Substitutions in a three-contact-helix minibinder against a YopX-domain protein from Fusobacterium

The target is a YopX protein domain-containing protein from Fusobacterium; the sequence used here may be one domain of a longer chain.
Target sequence: MKWIFRKDKFIEHTGSQHFEKALWVDEADGKEVIFKDENFGLVKGVGVTIVGVFHEYAVLREWCEVVQ
The binder is a minibinder of 89 residues, and the design from which everything below departs is this one.
Starting binder sequence: SGEEEELEELLRNPEKLAIVLAAAAVELVKNSEASPEEKEEIGKERIIEIVEELLREYADSEETRRVIETALVLAINLVRFIVRNILSQ

This is the structural model for those sequences.
Amino acid sequence: MKWIFRKDKFIEHTGSQHFEKALWVDEADGKEVIFKDENFGLVKGVGVTIVGVFHEYAVLREWCEVVQ
Amino acid sequence: SGEEEELEELLRNPEKLAIVLAAAAVELVKNSEASPEEKEEIGKERIIEIVEELLREYADSEETRRVIETALVLAINLVRFIVRNILSQ
């Protein structure tokens, strides 16, 4: 079971085409997401996508899909 | 007040809210002696603190909660970018 970040889910969830989303979103699209036990305070379901060695992006579970 | 009107706009716009959150975090760390990794963690903790306050005070709908949660994630990403690419020597 893998979680994969999807740009189309991100745009659907946010309802927005704002500039900041485009900067990292194309790079992260299709990348695997790791959900850890780390707590982001009251916000749950935050994962990290790995893009290269030094580019880590935080994402919400709602922006990801499960791939078997 | 004008601050209240701007907050209401931010609670409808996750990218603008994320910029404000990231700016607050960067102000906290930009002149510190902390390592880049420590600056990112301090900035993340500051953003979480502010977001928790926003959730407690203003998350009276799922739509508003969604904006705030989105802004948290975008702000964390923005702070990481700024610390690694602008503040690092």
């Amino acid at each position: 079971m893998k979680w994969i970040f999807r740009k189309d889910k991100f745009i659907e969830h946010t309802g927005s085409q704002h500039f900041e989303k485009a900067l990292w979103v194309d790079e992260a699209d299709g990348k695997e997401v790791i959900f850890k036990d780390e707590n982001f305070g009251l916000v749950k379901g935050v994962g990290v996508t790995i893009v290269g060695v030094f580019h880590e992006y935080a994402v919400l579970r709602e922006w990801c899909e499960v791939v078997q | 007040s004008g601050e209240e009107e701007e907050l209401e706009e931010l609670l409808r716009n996750p990218e603008k809210l994320a910029i404000v959150l990231a700016a607050a975090a960067v102000e906290l760390v930009k002149n510190s002696e902390a390592s880049p990794e420590e600056k990112e963690e301090i900035g993340k903790e500051r953003i979480i603190e502010i977001v928790e306050e926003l959730l407690r005070e203003y998350a009276d709908s799922e739509e508003t909660r969604r904006v705030i949660e989105t802004a948290l994630v975008l702000a964390i990403n923005l702070v990481r970018f700024i610390v690694r690419n602008i503040l690092s020597q």

The site on the target combines two kinds of surface. Its helices supply F10, H13, T14, F19, W24 and W63, a largely aromatic group. Its loops supply S16 to H18, then N39 to V43 with V46 nearby, and the stretch from H55 to L60. The loops also expose backbone groups that a binder side chain can hydrogen-bond.

The starting binder meets this surface mainly with its third and fourth helices, with E15 on helix 2 reaching the target's H18. On helix 3, K44 forms a salt bridge with the target's E38 and touches F40, I48 also lies against F40, L55 covers L42, and E52 hydrogen-bonds the backbone of L42 through its side chain. On helix 4, V73 sits among V46, A58, V59, L60 and W63, L74 meets F10 and W24, I76 meets F40, and N77 hydrogen-bonds the backbone of A58. Both the structures and the direction of each change in binding come from computation, and no measurement has confirmed them.

The first mutant is I76V, on helix 4. Owing to I76V, the complex is predicted to stay about as strong as before, so the starting binder remains the best design so far. I76 rests against the target's F40, and V76 does the same. Nearby, the binder's L72 shifts its contact from V43 to F40. Valine is slightly smaller than isoleucine but equally greasy, which probably explains why so little changes.

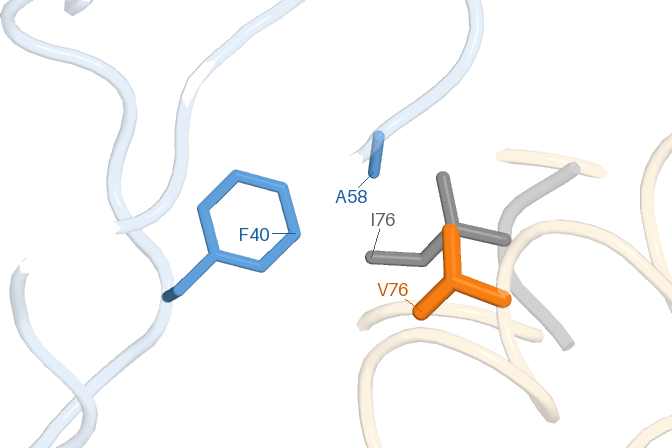
Close-up of I76V, with the old side chain in gray, the new one in orange, and the target's F40 and A58 in blue. These views use one predicted model apiece and draw its polar contacts as dashes; some don't hold up in repeat predictions, and the text doesn't count them.

The next mutant is L72M, also on helix 4. The verdict on L72M is improved binding, as a prediction, and the substitution is carried forward. In the starting binder L72 touches only V43 of the target. M72 touches both V43 and F40, so one side chain now serves two hydrophobic residues of the same loop. Methionine's longer, flexible side chain is a plausible reason for the wider contact.

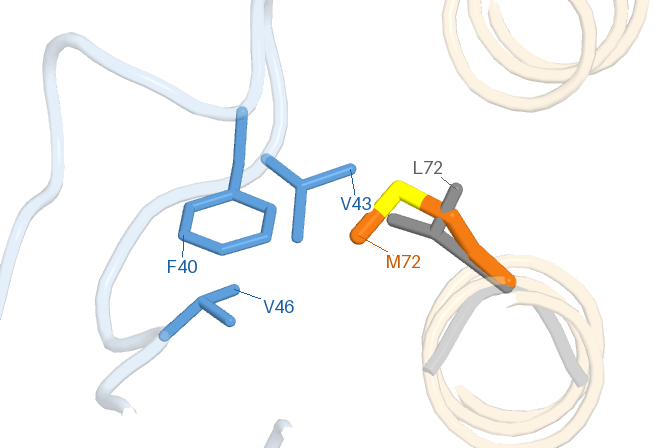
Close-up of L72M, with the target's F40, V43 and V46.

E52D follows, on helix 3 of the binder that now carries M72. E52D, when compared with the best design so far, produces tighter predicted binding, and it is kept. E52 lies against the target's L42 and hydrogen-bonds that residue's backbone. D52 keeps both interactions and adds contact with G41. The gain comes despite two losses elsewhere: K44 no longer hydrogen-bonds the backbone of N39, and R66 no longer hydrogen-bonds H13. Aspartate keeps the negative charge on a shorter side chain, which may suit the close approach to G41 and L42.

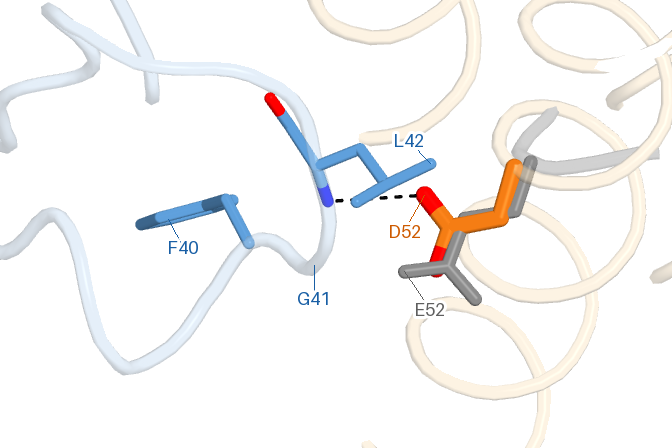
Close-up of E52D, with the target's F40, G41 and L42.

V73A tests the centre of helix 4. Owing to V73A, the complex is predicted to weaken, and V73 stays. V73 touches five target residues: V46, A58, V59, L60 and W63. A73 keeps A58, L60 and W63 but loses V46 and V59. Some neighbours pick up contacts, T70 with L60, L74 with W63 and I76 with A58, yet these do not make up the difference. The likely reason is size, since alanine is too small to fill the space valine occupies.

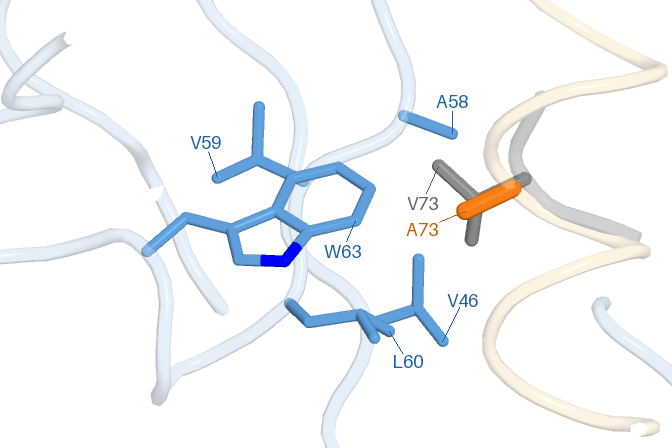
Close-up of V73A, with the target's V46, A58, V59, L60 and W63.

N85Y lies near the end of helix 4, where N85 has no steady contact with the target. The verdict on N85Y is unchanged binding, again as a prediction, and the best design so far keeps its asparagine. Y85 does form a hydrogen bond with the target's H55. That new contact brings no predicted benefit, perhaps because a single polar contact at the margin adds little to an interface held mostly elsewhere.

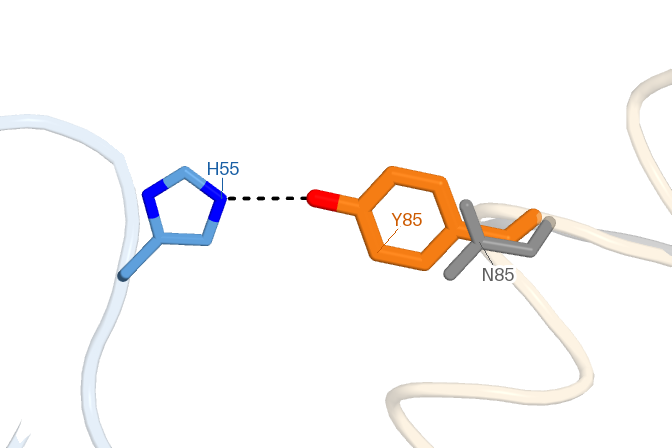
Close-up of N85Y, with the target's H55.

L55V returns to helix 3. L55V in the binder produces predicted binding equivalent to that of the best design so far, and it is not carried forward. L55 makes only light contact with the target's L42 and V43, while V55 rests against L42 alone. Both side chains are hydrophobic and the contact is modest to begin with, so trimming one for the other probably costs little.

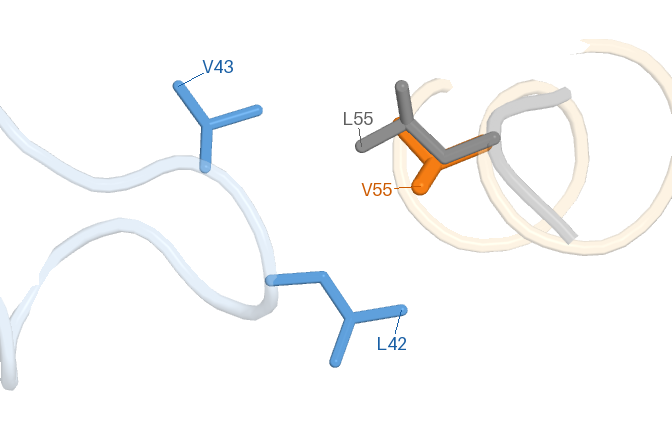
Close-up of L55V, with the target's L42 and V43.

N77G removes a side chain from the middle of helix 4. Owing to N77G, the complex is predicted to weaken greatly, and N77 is retained. N77 lies against the target's W24 and Y57, and its side chain hydrogen-bonds the backbone of A58. For the glycine mutant, the modelling does not settle on a reliable arrangement of the two chains, so no new contacts can be described. Glycine has no side chain with which to replace any of N77's interactions, which is the simplest explanation for the loss.

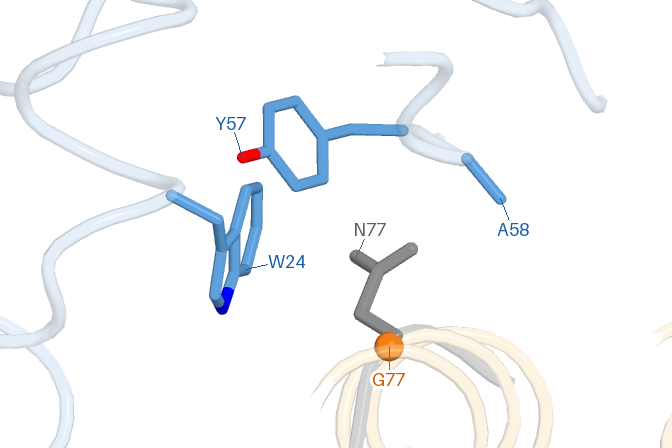
Close-up of N77G, with the mutant laid onto the earlier design's pose and the target's W24, Y57 and A58 drawn.

L74R places a charge on helix 4 where the binder faces aromatic residues. The verdict on L74R is much reduced binding, by prediction, and L74 stays. L74 touches the target's F10 and F19. R74 still reaches F10 but loses F19. Arginine is long enough to make contact here, so the trouble more likely lies in burying a positive charge against a greasy surface that leucine suits well.

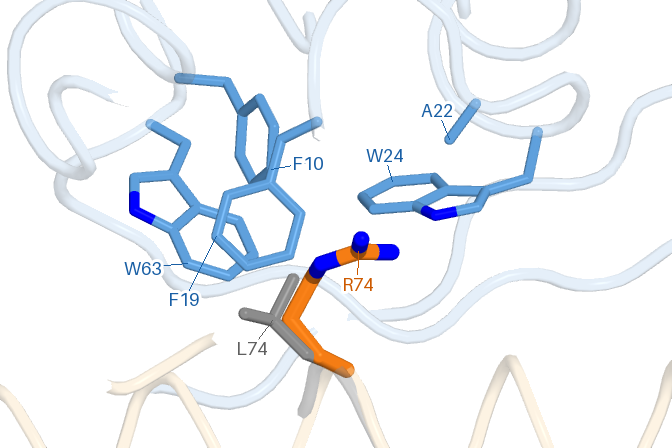
Close-up of L74R, with the target's F10, F19, A22, W24 and W63.

D52L revisits the position on helix 3 that now holds aspartate. D52L, when compared with the best design so far, produces far looser predicted binding, and D52 remains. D52 touches G41 and L42 and hydrogen-bonds the backbone of L42. With leucine in its place, the model gives no dependable pose, so the new surroundings of L52 are unknown. Leucine is hydrophobic and its side chain cannot hydrogen-bond, so losing that link to the loop is a reasonable inference for the fall.

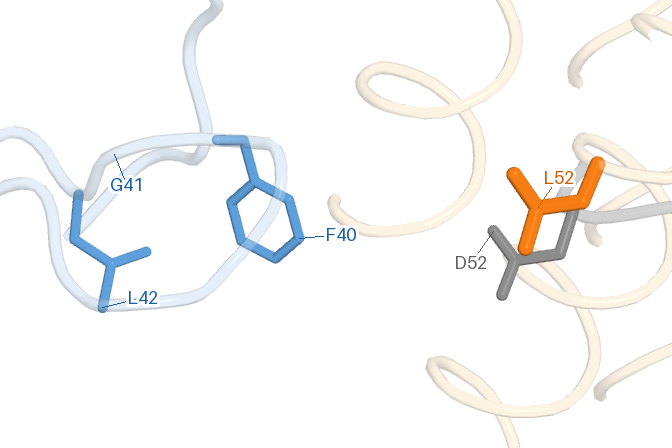
Close-up of D52L, with the target's F40, G41 and L42.

I48R is one helical turn before D52 on helix 3. Owing to I48R, the complex is predicted to weaken greatly, and I48 is kept. I48 rests against the target's F40. R48 keeps that contact and adds G41, while R66 elsewhere regains contact with H13. The listed contacts therefore grow although the prediction drops sharply, and they do not explain the result. One possible cause is the cost of bringing a charged group into a place where isoleucine simply covers an aromatic ring.

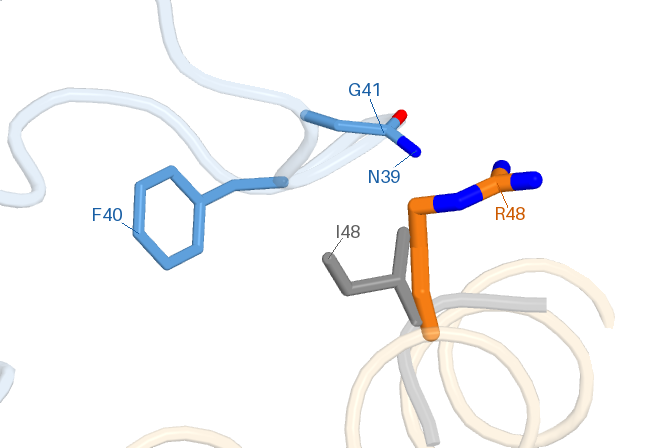
Close-up of I48R, with the target's N39, F40 and G41.

N77S offers a smaller polar side chain at the position where glycine was tried. The verdict on N77S is greatly reduced binding, as predicted, and N77 stays again. Asparagine here touches W24 and Y57 and hydrogen-bonds the backbone of A58. Serine can also hydrogen-bond, but its mutant yields no trustworthy pose, so whether S77 reaches A58 cannot be said. Serine is shorter than asparagine, and glycine shorter still, so a side chain too small to span the gap fits both results.

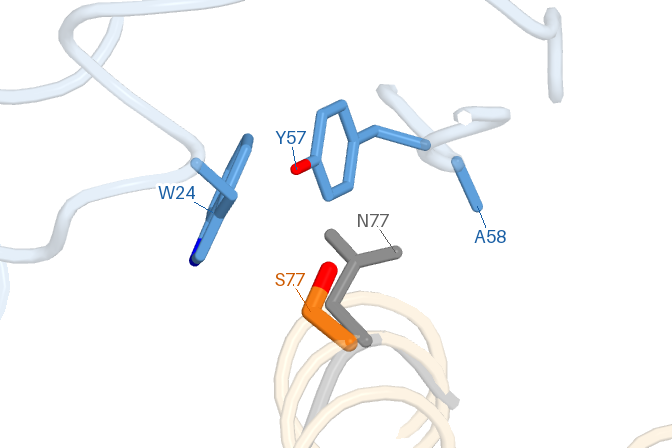
Close-up of N77S, with the mutant laid onto the earlier design's pose and the target's W24, Y57 and A58 drawn.

I76M takes up the position where valine was tried. I76M in the binder produces far looser predicted binding than the best design so far, and isoleucine is retained. I76 touches the target's F40, and M76 touches it too, so the contacts give no account of the drop. Methionine is longer and more flexible than either isoleucine or valine, and it may fit less well here, but that is only a guess.

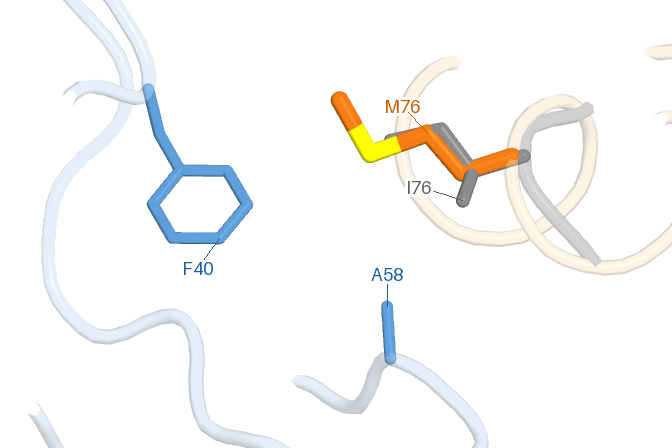
Close-up of I76M, with the target's F40 and A58.

V73P puts a proline into the middle of helix 4. Owing to V73P, the complex is predicted to weaken greatly, and V73 remains. Of the five target residues valine touches, P73 keeps only A58 and W63, losing V46, V59 and L60. The binder also settles in a different pose. Proline commonly disrupts a helix when placed within one, which probably contributes to both the shift and the loss.

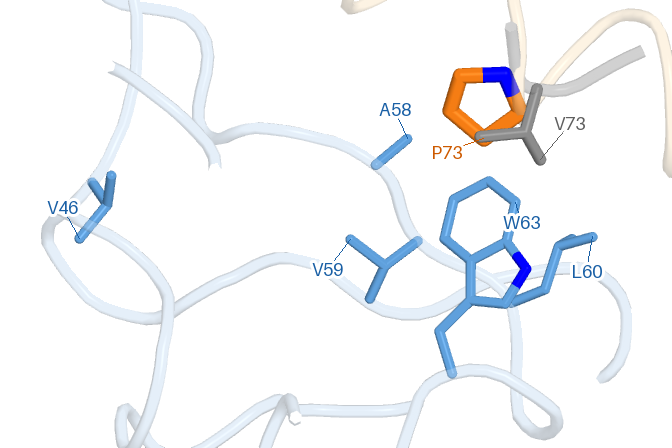
Close-up of V73P, with the target's V46, A58, V59, L60 and W63.

R80Q lies further along helix 4, beside the loop from F54 to Y57. The verdict on R80Q is improved binding, as a prediction, and the substitution joins L72M and E52D in the best design so far. R80 hydrogen-bonds the backbones of F54 and E56 and lies against H55 and E56. Q80 keeps the hydrogen bond to the backbone of E56 and moves against Y57. It makes fewer direct contacts than arginine, but elsewhere R66 touches H13, T70 touches T14 and L78 touches F19. Glutamine is shorter and uncharged yet still polar, which may let it serve this loop while the rest of the helix sits more favourably.

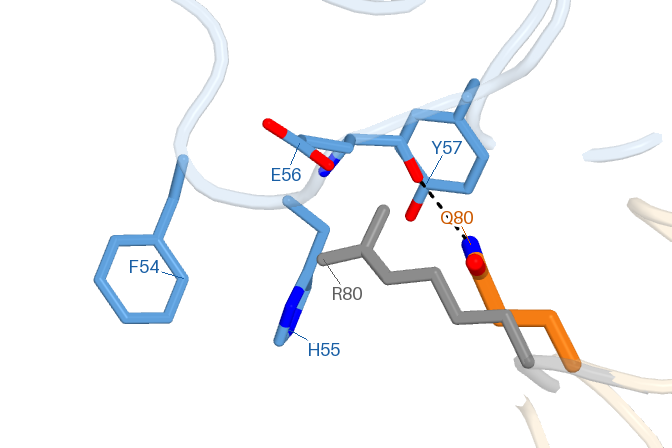
Close-up of R80Q, with the target's F54, H55, E56 and Y57.

A75G is on helix 4, at a residue with no steady contact with the target. A75G, when compared with the best design so far, produces equivalent predicted binding, and the alanine stays. G75 makes no steady contact either. With nothing at the interface gained or lost at this position, a neutral result is unsurprising.

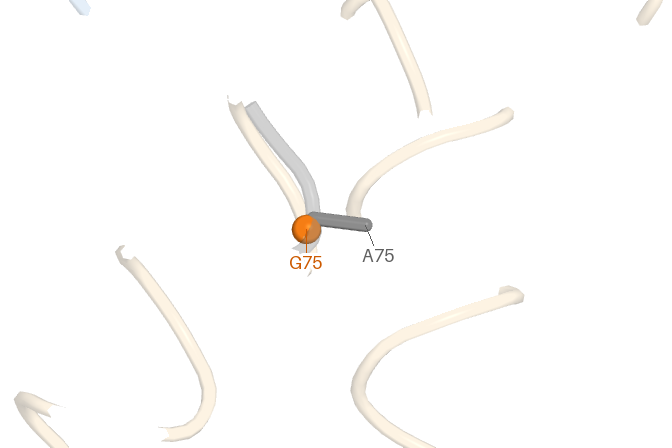
Close-up of A75G, where no target residue is close enough to be drawn.

V73A is tried again, now with Q80 in the background. Owing to V73A, the complex is predicted to weaken greatly, a larger drop than the same substitution gave before, and V73 is kept. A73 again loses V46 and V59 while holding A58, L60 and W63. I48 and V51 gain contact with V43, and D52 with F40, but E15 loses its hydrogen bonds to the backbones of Q17 and F19, and K44 loses F40. The shortfall in size remains the likeliest cause, with the disturbance at E15 perhaps adding to it.

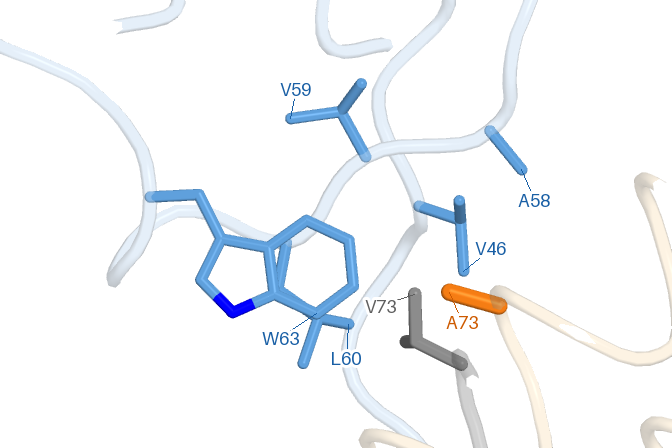
Close-up of V73A in the later background, with the target's V46, A58, V59, L60 and W63.

N85Y also comes back in this background. The verdict on N85Y is unchanged binding, as predicted before, and N85 stays. This time Y85 only grazes the target's H55, without the hydrogen bond seen earlier. A large aromatic side chain at this edge finds little to hold, which fits a neutral outcome in both backgrounds.

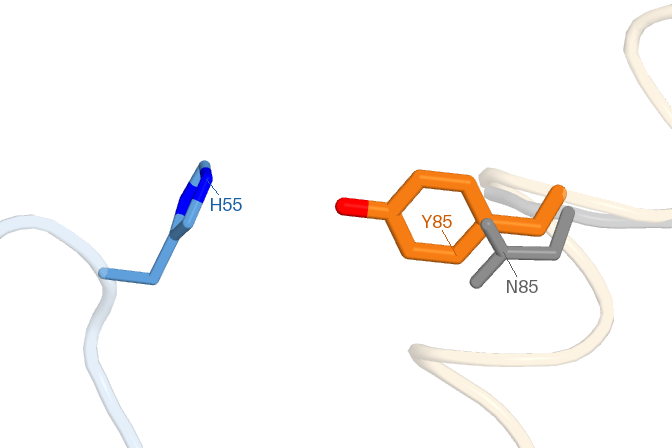
Close-up of N85Y in the later background, with the target's H55.

V73S replaces the same central valine with a small polar residue. V73S in the binder produces far looser predicted binding than the best design so far, and V73 is retained. Valine's five contacts cannot be compared with serine's, because the model reaches no reliable pose for this mutant. Serine is both smaller and more polar than valine, and either property would suit this hydrophobic pocket poorly.

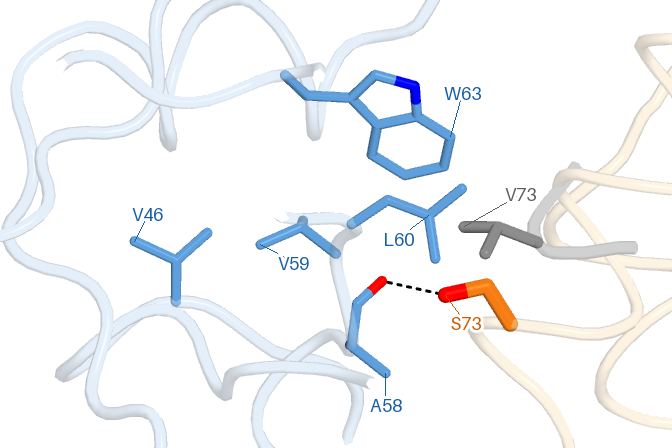
Close-up of V73S, with the target's V46, A58, V59, L60 and W63.

The overall best design is therefore the starting binder with L72M + E52D + R80Q, and it is predicted to bind far better than the start.
Final binder sequence: SGEEEELEELLRNPEKLAIVLAAAAVELVKNSEASPEEKEEIGKERIIEIVDELLREYADSEETRRVIETAMVLAINLVQFIVRNILSQ

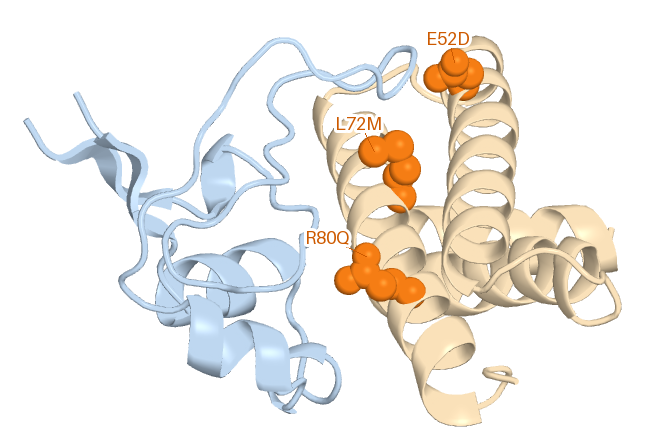
The whole final complex, with the target in pale blue, the binder in pale orange, and the side chains that differ from the start shown as orange spheres.

Taken together, the predictions favor a binder that covers this target's greasy residues with well-fitted hydrophobic side chains and answers its loop backbones with a few polar ones. Position 73 matters most clearly: it wants valine against V46, A58, V59, L60 and W63, and alanine, serine and proline all fare worse. Position 74 wants a hydrophobic residue such as leucine facing F10 and F19, and arginine is to be avoided. Around F40, isoleucine suits position 48 better than arginine, position 76 accepts isoleucine or valine but not methionine, and position 72 gains from methionine, which also reaches V43. The length that helps at 72 is thus no general rule for this surface.

Among the polar positions, 77 wants asparagine, whose side chain bonds the backbone of A58; glycine and serine both fail there. Position 52 wants an acid that can bond the backbone of L42, with aspartate favored over glutamate and leucine strongly disfavored. At position 80 glutamine is favored over arginine, though its direct contacts only partly show why. Positions 55, 75 and 85 tolerate the changes tried and offer little predicted gain from them. New contacts alone are a poor guide, since I48R adds one and still falls far behind.